The target is a thioesterase domain-containing protein from Atheliaceae, with this sequence: MSKQKDNASEDASRIAGNVSLDLKEFIALQFKDIMVNKTGIGFAQSVGTRFTLTEISWLKKPEEPERMEARVVMEGIVDDDMANSWGNLHGGCTAYLADICTTMALLTFDMLTDGYRGSVSQALNMMYHSPASIGDKLRIVNTTMTVGSRAMSARCEIWNETHHRLVASAVHAKMVPSMPKQKAQL

The starting design was a minibinder of 64 residues: MSRVERLEREFYRTLAILMDMQREVQRRLDGEDRERIAREFDEIIRDFHRLYLRARRVLEEEER

Co-folded model of the target and the binder:
């Protein structure tokens, strides 16, 4: 029996939200894999792996109830290797978290709609609102904004749960790349 | 467990394997081959997912 199956089932049973257990398992696995692959290669591996998925939901948009949004939430603690020289959450780490976490919301949307799109980042627009110190608990809330055939975007809000303040917000825009044109040979 | 639920479980588990394969192959390739093969994997994965959705609809209709 695959270790992948056992770990995903155990982790997924703790994730809140109204999507199936199988989808929760899948998204949890992809979240782990985007941070650390099986060969151990990945950007900021020690940071990302300390964040836990806490919710995956499929919701009506409040402003347009005939439309749906995916909501994905993660939580984690600010640690030494996430901080700048002043002991506050580094802006680069904040952007890294927004990047990977909004990607999980977009993936969830794909799974619940027309299927996997395979996209690359076009823009990540960050706004930094307040600091978070080492030891503070972060809550990272991601919701899909628009998902079309080629272009998609998701919103991220990073909250300091220890001090109840908005740390950062972001919009991540992604795009399905154009198909490469066939070359003369192969 | 229903036929639809079993199909969904097997689909997500298979999809995870395909995406893992894509990541491993992509890491071992260089340059334009890496990007091209990654996109080809994306296309195959997308087609597999759409096939699953069609199959799922058929099973749901049969269970009505």
């Amino acid at each position: 029996m695959s270790k992948q199956k056992d770990n995903a089932s155990e982790d997924a049973s703790r994730i809140a939200g109204n999507v199936s257990l199988d989808l929760k398992e899948f998204i949890a696995l992809q979240f782990k894999d985007i941070m650390v692959n099986k060969t151990g290669i990945g950007f900021a591996q020690s940071v990302g792996t300390r964040f836990t998925l806490t919710e995956i939901s499929w919701l009506k948009k409040p402003e347009e109830p005939e439309r749906m949004e995916a909501r994905v939430v993660m939580e984690g603690i600010v640690d030494d290797d996430m901080a700048n020289s002043w002991g506050n959450l580094h802006g680069g780490c904040t952007a890294y978290l927004a990047d990977i976490c909004t990607t999980m919301a977009l993936l969830t949307f794909d799974m619940l709609t027309d299927g996997y799109r395979g996209s690359v980042s076009q823009a990540l627009n960050m706004m930094y609102h307040s600091p978070a110190s080492i030891g503070d608990k972060l809550r990272i809330v991601n919701t899909t904004m628009t998902v079309g055939s080629r272009a998609m975007s998701a919103r991220c809000e990073i909250w300091n749960e220890t001090h109840h303040r908005l740390v950062a917000s972001a919009v991540h825009a992604k795009m399905v790349p154009s198909m490469p044109k066939q070359k003369a040979q192969l | 467990m229903s036929r639809v639920e079993r199909l969904e479980r097997e689909f997500y588990r298979t999809l995870a394997i395909l995406m893992d394969m894509q990541r491993e192959v992509q890491r071992r390739l260089d340059g334009e081959d890496r990007e091209r093969i990654a996109r080809e994997f994306d296309e195959i994965i997308r087609d597999f997912h759409r096939l699953y959705l069609r199959a799922r609809r058929v099973l749901e209709e049969e269970e009505r």

The site centred on the target's F26, M111 and Y116, a largely hydrophobic patch bordered by the charged D22, D33, K38 and D114. The binder's first helix laid Y12, L15, A16 and M19 across this patch, with salt bridges on either side. Its second helix followed the target loop from D114 to Y116 and reached another loop at M179 and P180.

All structures and binding effects described here, however plausible, are computed predictions rather than measurements. At each step a script made several mutations in the parent, the best design up to that point.

The first step introduced Y12W/M19Y/E43M, and the binder was now predicted to bind far less readily. In the parent, Y12 had rested against target D22, L23, F26 and M111, M19 against target F26, Q30 and Y116, and E43 against target M179. The variant could not be placed reliably on the target. Enlarging two central side chains may have crowded the interface, though neither could be blamed alone. The parent was kept.

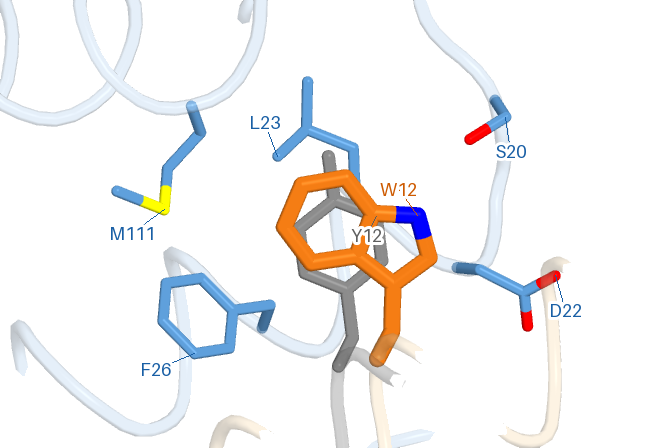
Y12W beside target D22, L23, F26 and M111, with the old side chain in gray, the new one in orange and target residues in blue. Here and below, any dashes link polar atoms that lie close in one sampled model; the text counts only contacts that most of the models share.

In our computational screen, E8Y/A16F was predicted to weaken binding greatly, and it was discarded. Binder E8 had hydrogen-bonded to target S20, and A16 had sat directly against target F26. No dependable model of the new complex emerged. Where an alanine already touches the target there may be little room for a ring, although the change at position 8 could also have mattered.

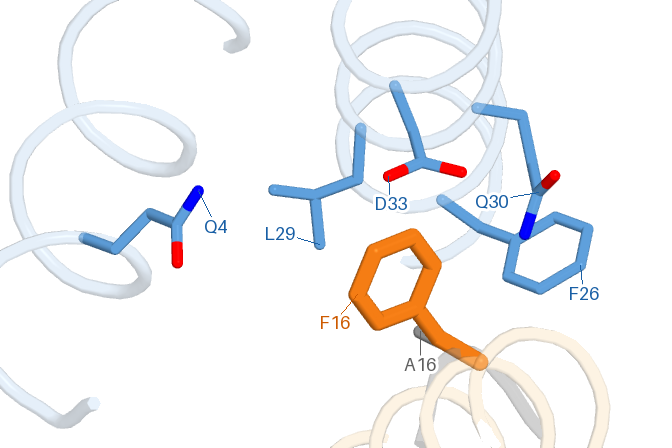
A16F near target F26, L29, Q30 and D33.

Versus the parent, the E8G/D42T/R46P variant was probably the weaker binder, and it was dropped. All three positions lost hydrogen bonds: E8 to target S20, D42 to target Y116, and R46 to that tyrosine's backbone. Their replacements only grazed the target, though binder R9 gained a backbone hydrogen bond with target D22. Glycine and proline also tend to destabilize helices, which may have added to the cost.

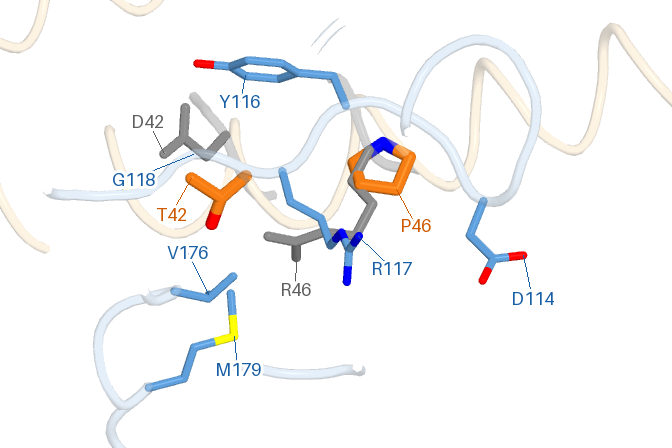
R46P and D42T with target D114, Y116, R117 and M179.

The R39W/L51A variant's predicted affinity rose above the parent's, making it the new parent. On the second helix, R39 had lain against target P180, whereas W39 covered both M179 and P180. A broad indole ring suits such nonpolar side chains. Binder position 51 had no lasting target contact before or after, so the tryptophan was the more obvious explanation, but it was never tested alone.

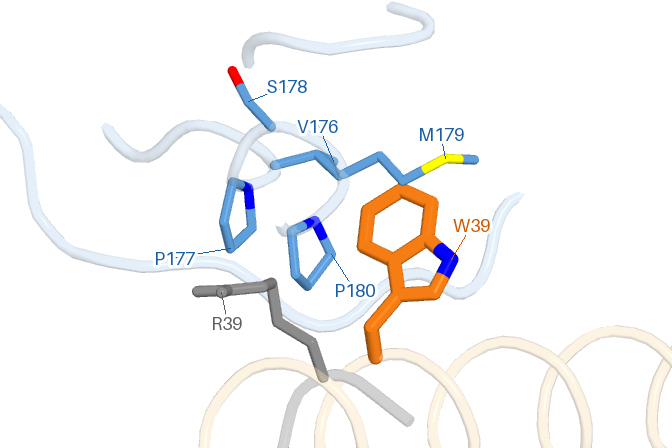
R39W beside target P177, S178, M179 and P180.

The L15W/R50Y variant was predicted to bind much worse and was not kept. Binder L15 had touched target F26 and M111, and W15 extended to Q30, L107 and Y116 as well. However, binder A16 and M19 both lost contact with target F26, suggesting that the large ring displaced its neighbours. Binder Y50 retained the arginine's hydrogen bond to the backbone of target D114. One residue can gain contacts while the design as a whole suffers.

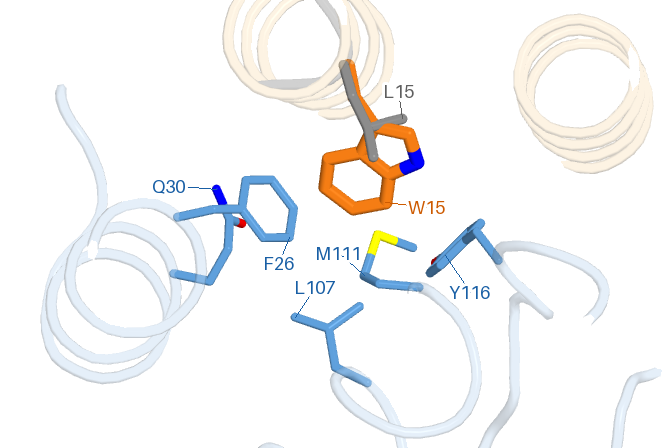
L15W among target F26, Q30, L107, M111 and Y116.

When A16K/D42Q was assessed, the modelled binder underperformed the parent, which stayed in place. Binder K16 gave up alanine's contact with target F26, reaching L29 and forming a salt bridge with D33, but also approaching the target's positive K38. Binder Q42 hydrogen-bonded to the backbone of target Y116 and R117, a loop that D42 had only brushed in this parent. Lost nonpolar contact and charge repulsion may have outweighed these polar gains.

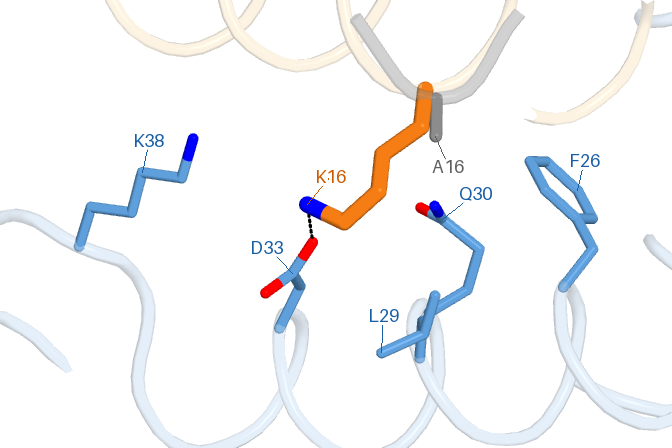
A16K with target F26, L29, D33 and K38.

With Y12F/D20A, the binder was expected to bind about as before, and the parent was retained. Binder F12 met the same target residues as the tyrosine, D22, L23, F26 and M111, suggesting that the ring mattered more than its hydroxyl. Binder A20 lost the salt bridge to target K38 but also removed a negative charge near target D33, and those effects may have cancelled.

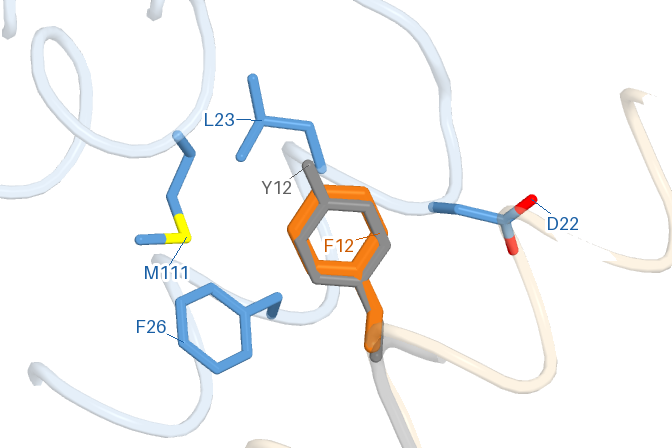
Y12F against target D22, L23, F26 and M111.

The screen predicted that M19F/L53R would strengthen binding, and both mutations were carried forward. Binder M19 had contacted target F26 and Y116, and F19 added Q30 and L107, plausibly filling the hydrophobic patch more fully with its rigid ring. Binder L53 had offered only a nonpolar surface to the target's acidic D114. R53 formed a salt bridge with it, lay along target L112 and T113, and hydrogen-bonded to the L112 backbone. Both changes made chemical sense, and their contributions could not be separated.

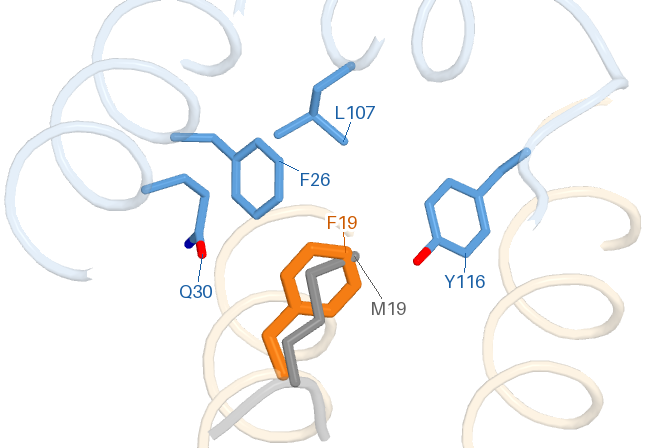
M19F among target F26, Q30, L107 and Y116.

Against this parent, F41Y/R46H was predicted to be about an equally good binder, and it was not adopted. Binder R46 had leaned on target Y116 and R117, placing two positive charges close together. The mostly neutral H46 avoided that pairing and hydrogen-bonded to target R117 and the Y116 backbone, while binder position 41 stayed out of steady contact. The more favorable-looking contacts brought no evident gain.

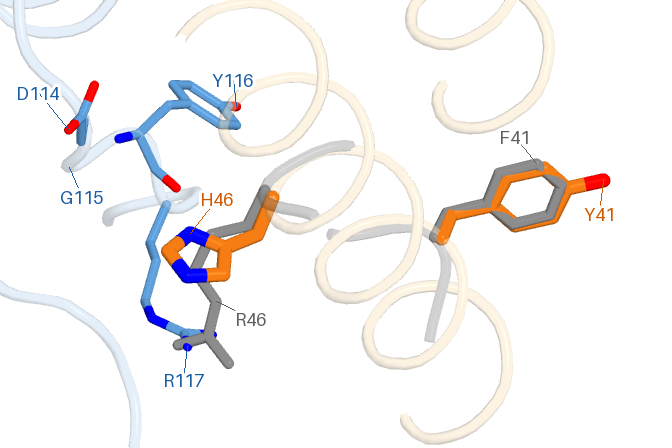
R46H and F41Y with target D114, G115, Y116 and R117.

The E35G/D42P variant's computed affinity sank below the parent's, so it was set aside. Binder G35 lost the glutamate's contact with target P180, and binder W39 slipped off that proline too. Although binder P42 settled against target Y116 and G118, proline lacks the amide hydrogen that a helix normally uses. Together with the flexible glycine, it may have distorted the second helix.

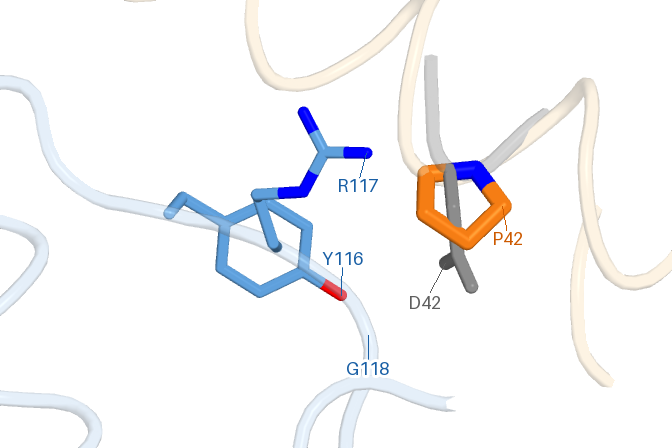
D42P beside target Y116, R117 and G118.

The A16V/R23G variant was expected to bind about as well as the parent, which it did not replace. Binder V16 preserved the contact with target F26, so a small increase in nonpolar bulk seemed acceptable there. Binder G23 lost the arginine's hydrogen bond to target Q30 and salt bridge with D33. Such polar links compete with water and may contribute little, unless the valine masked their loss.

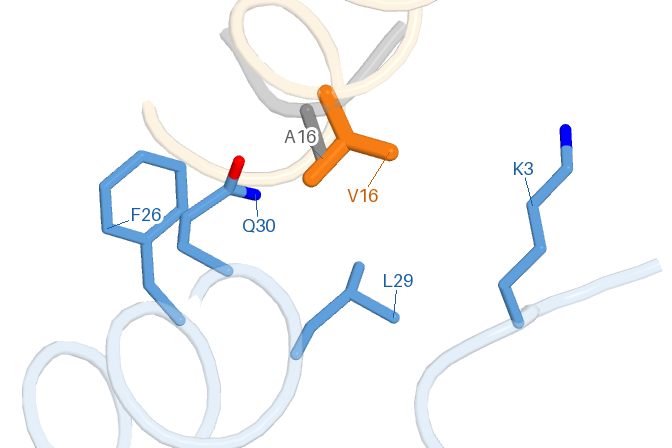
A16V near target F26, L29 and Q30.

Given Y12E/R27I/R50E, the binder was predicted to bind far less readily, and the parent stood. The variant had no trustworthy bound arrangement. In the parent, R27 had touched target T39 and R50 had only skimmed target D114, while Y12 covered part of the hydrophobic patch. Putting a carboxylate beside target L23, F26 and M111, and near the acidic D22, was a likely cause, though not an isolated one.

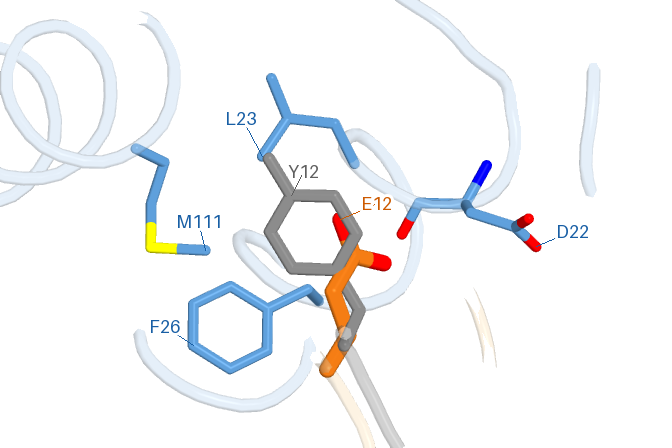
Y12E with target D22, L23, F26 and M111.

In the screen, E35I/H49R was predicted to weaken binding sharply and was rejected. Binder I35 maintained contact with target P180. Binder H49 had hydrogen-bonded to the backbone of target D110, M111 and T113, and R49 lost the M111 bond along with a contact to D114. Binder E8, R27 and R46 also lost contacts, hinting that the long arginine shifted the binder where the compact histidine had fitted.

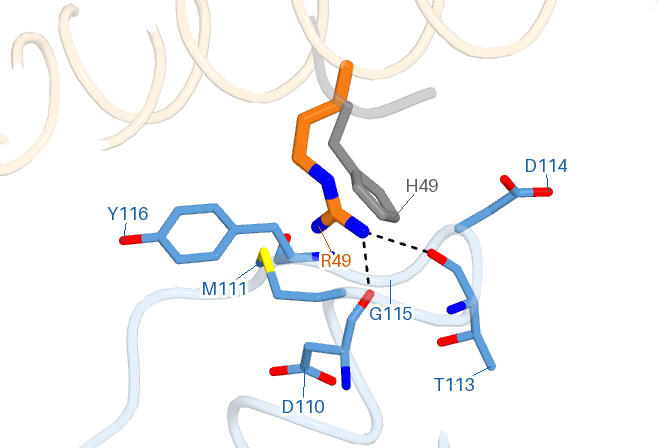
H49R beside target D110, M111, T113, D114 and Y116.

Compared with the parent, E8T/F19Y/R53Y was predicted to be much the weaker binder and went no further. Binder T8 lost the hydrogen bond to target S20, and the salt bridges from binder positions 53 and 57 to target D114 both disappeared. Binder Y19 gained a hydrogen bond to target Y116 but lost L107. A hydroxyl may be unwelcome in that nonpolar spot, consistent with the first step, although other mutations accompanied it both times.

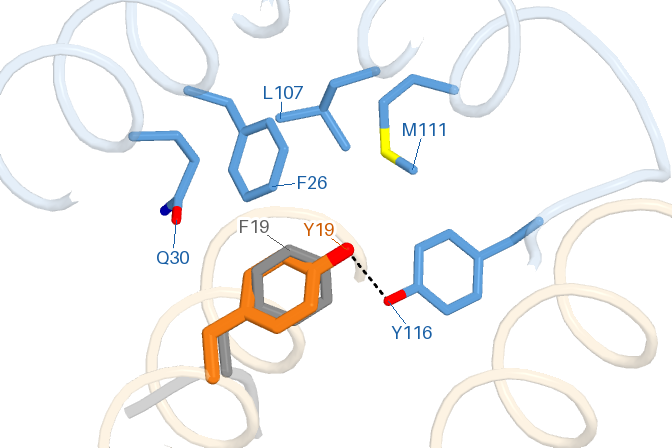
F19Y among target F26, Q30, L107, M111 and Y116.

The Y12F/R36M variant's predicted affinity stayed about level with the parent's, and neither mutation was kept. Binder F12 again reproduced the tyrosine's contacts, supporting the idea that the hydroxyl was dispensable. Binder M36 lay against target Q182 and K183, on a loop that R36 had touched only lightly, with no apparent benefit.

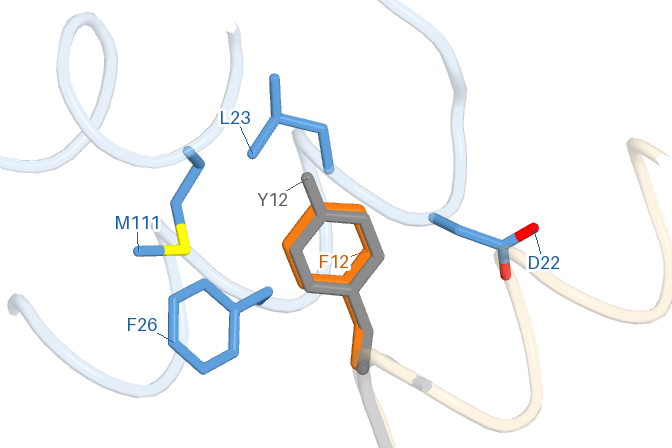
Y12F beside target D22, L23, F26 and M111.

The Y12A/R23K variant was modelled as binding far worse and was discarded. Binder A12 still reached target F26 but no longer D22, L23 or M111, and binder R46 and H49 also lost contacts. Binder K23 kept the salt bridge with target D33, though not the hydrogen bond to Q30. Since even glycine had been tolerated at position 23, removing the ring at position 12 was the likelier cause.

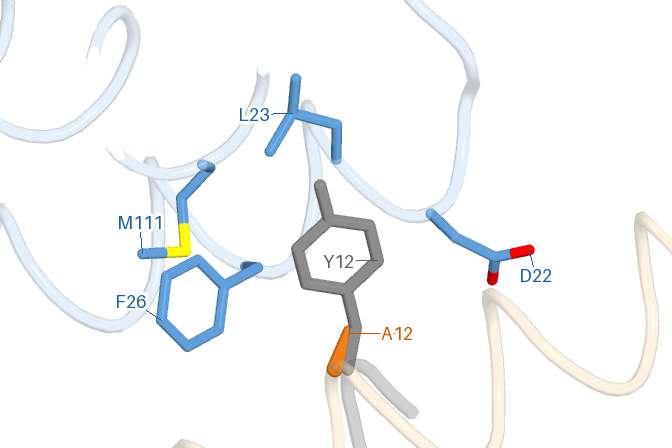
Y12A with target D22, L23, F26 and M111.

On assessment, E5Q/F11H/R46H was predicted to outperform the parent, and it became the new one. Binder H46 nestled against target G115 and R117 and hydrogen-bonded to the Y116 backbone, removing the close pairing of arginines. Binder Q5, like E5, only grazed target D22, and position 11 had no steady target contact either way. Because R46H had brought no gain alongside F41Y, it could not take the credit alone, and the contacts did not fully explain the result.

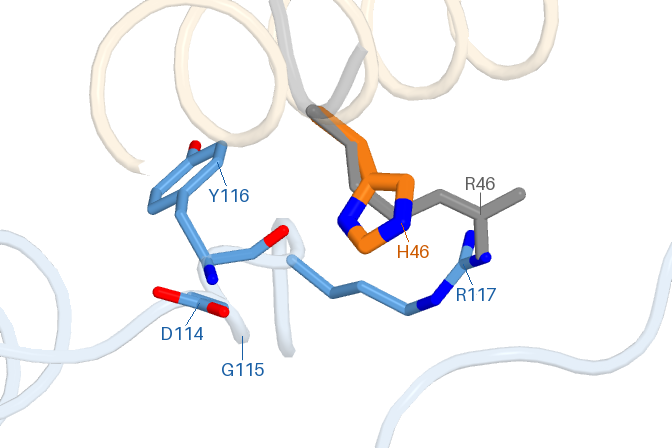
R46H against target D114, G115, Y116 and R117.

Carrying R27S/E43D, the binder was predicted to bind much as before, so the parent remained. Binder S27 rested on target T39, which the arginine had only brushed in this parent. Binder D43 kept the glutamate's salt bridge with target R117 and added one with K183. Binder R23 traded its hydrogen bond to target Q30 for contacts with N37 and T39. These peripheral rearrangements seemed to matter little overall.

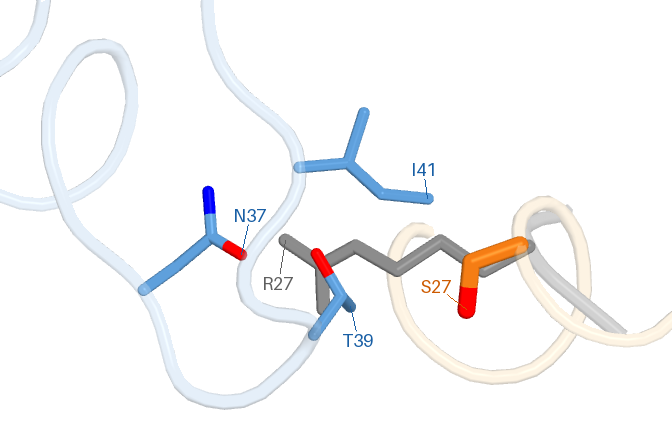
R27S near target N37, T39 and I41.

The best design overall carried E5Q/F11H/M19F/R39W/R46H/L51A/L53R, had a confidently modelled interface, and was predicted to bind far better than the start. Its sequence was: MSRVQRLEREHYRTLAILFDMQREVQRRLDGEDRERIAWEFDEIIHDFHRAYRRARRVLEEEER

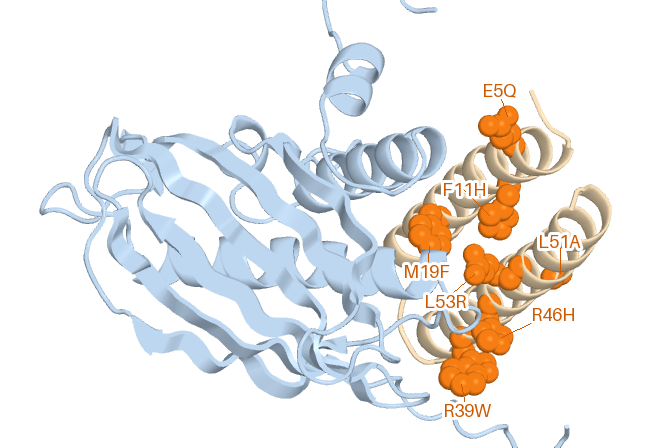
The final complex, with the target in pale blue, the binder in pale orange and side chains that differ from the start as orange spheres.

For this target, the predictions favor a first helix that fits closely over the patch around target F26, L107, M111 and Y116. On the binder, that means tyrosine or phenylalanine at 12, leucine at 15, a small nonpolar residue such as alanine or valine at 16, and phenylalanine at 19. On the second helix, they favor H49 for bonding to the target backbone, R53 and R57 beside target D114, and W39 over target M179 and P180, with histidine acceptable at binder position 46. The salt bridges from binder D20 and R23 appeared more dispensable.

The predictions argue against removing the ring at binder position 12, and against tryptophan at 12 or 15, large or charged residues at 16, tyrosine at 19, arginine at 49 and proline within the second helix. Every variant that replaced binder E8, D42 or R50 also fared worse. Because mutations always came in groups, these preferences are inferences, firmest where several variants agreed, as they did on a tyrosine or phenylalanine ring at position 12.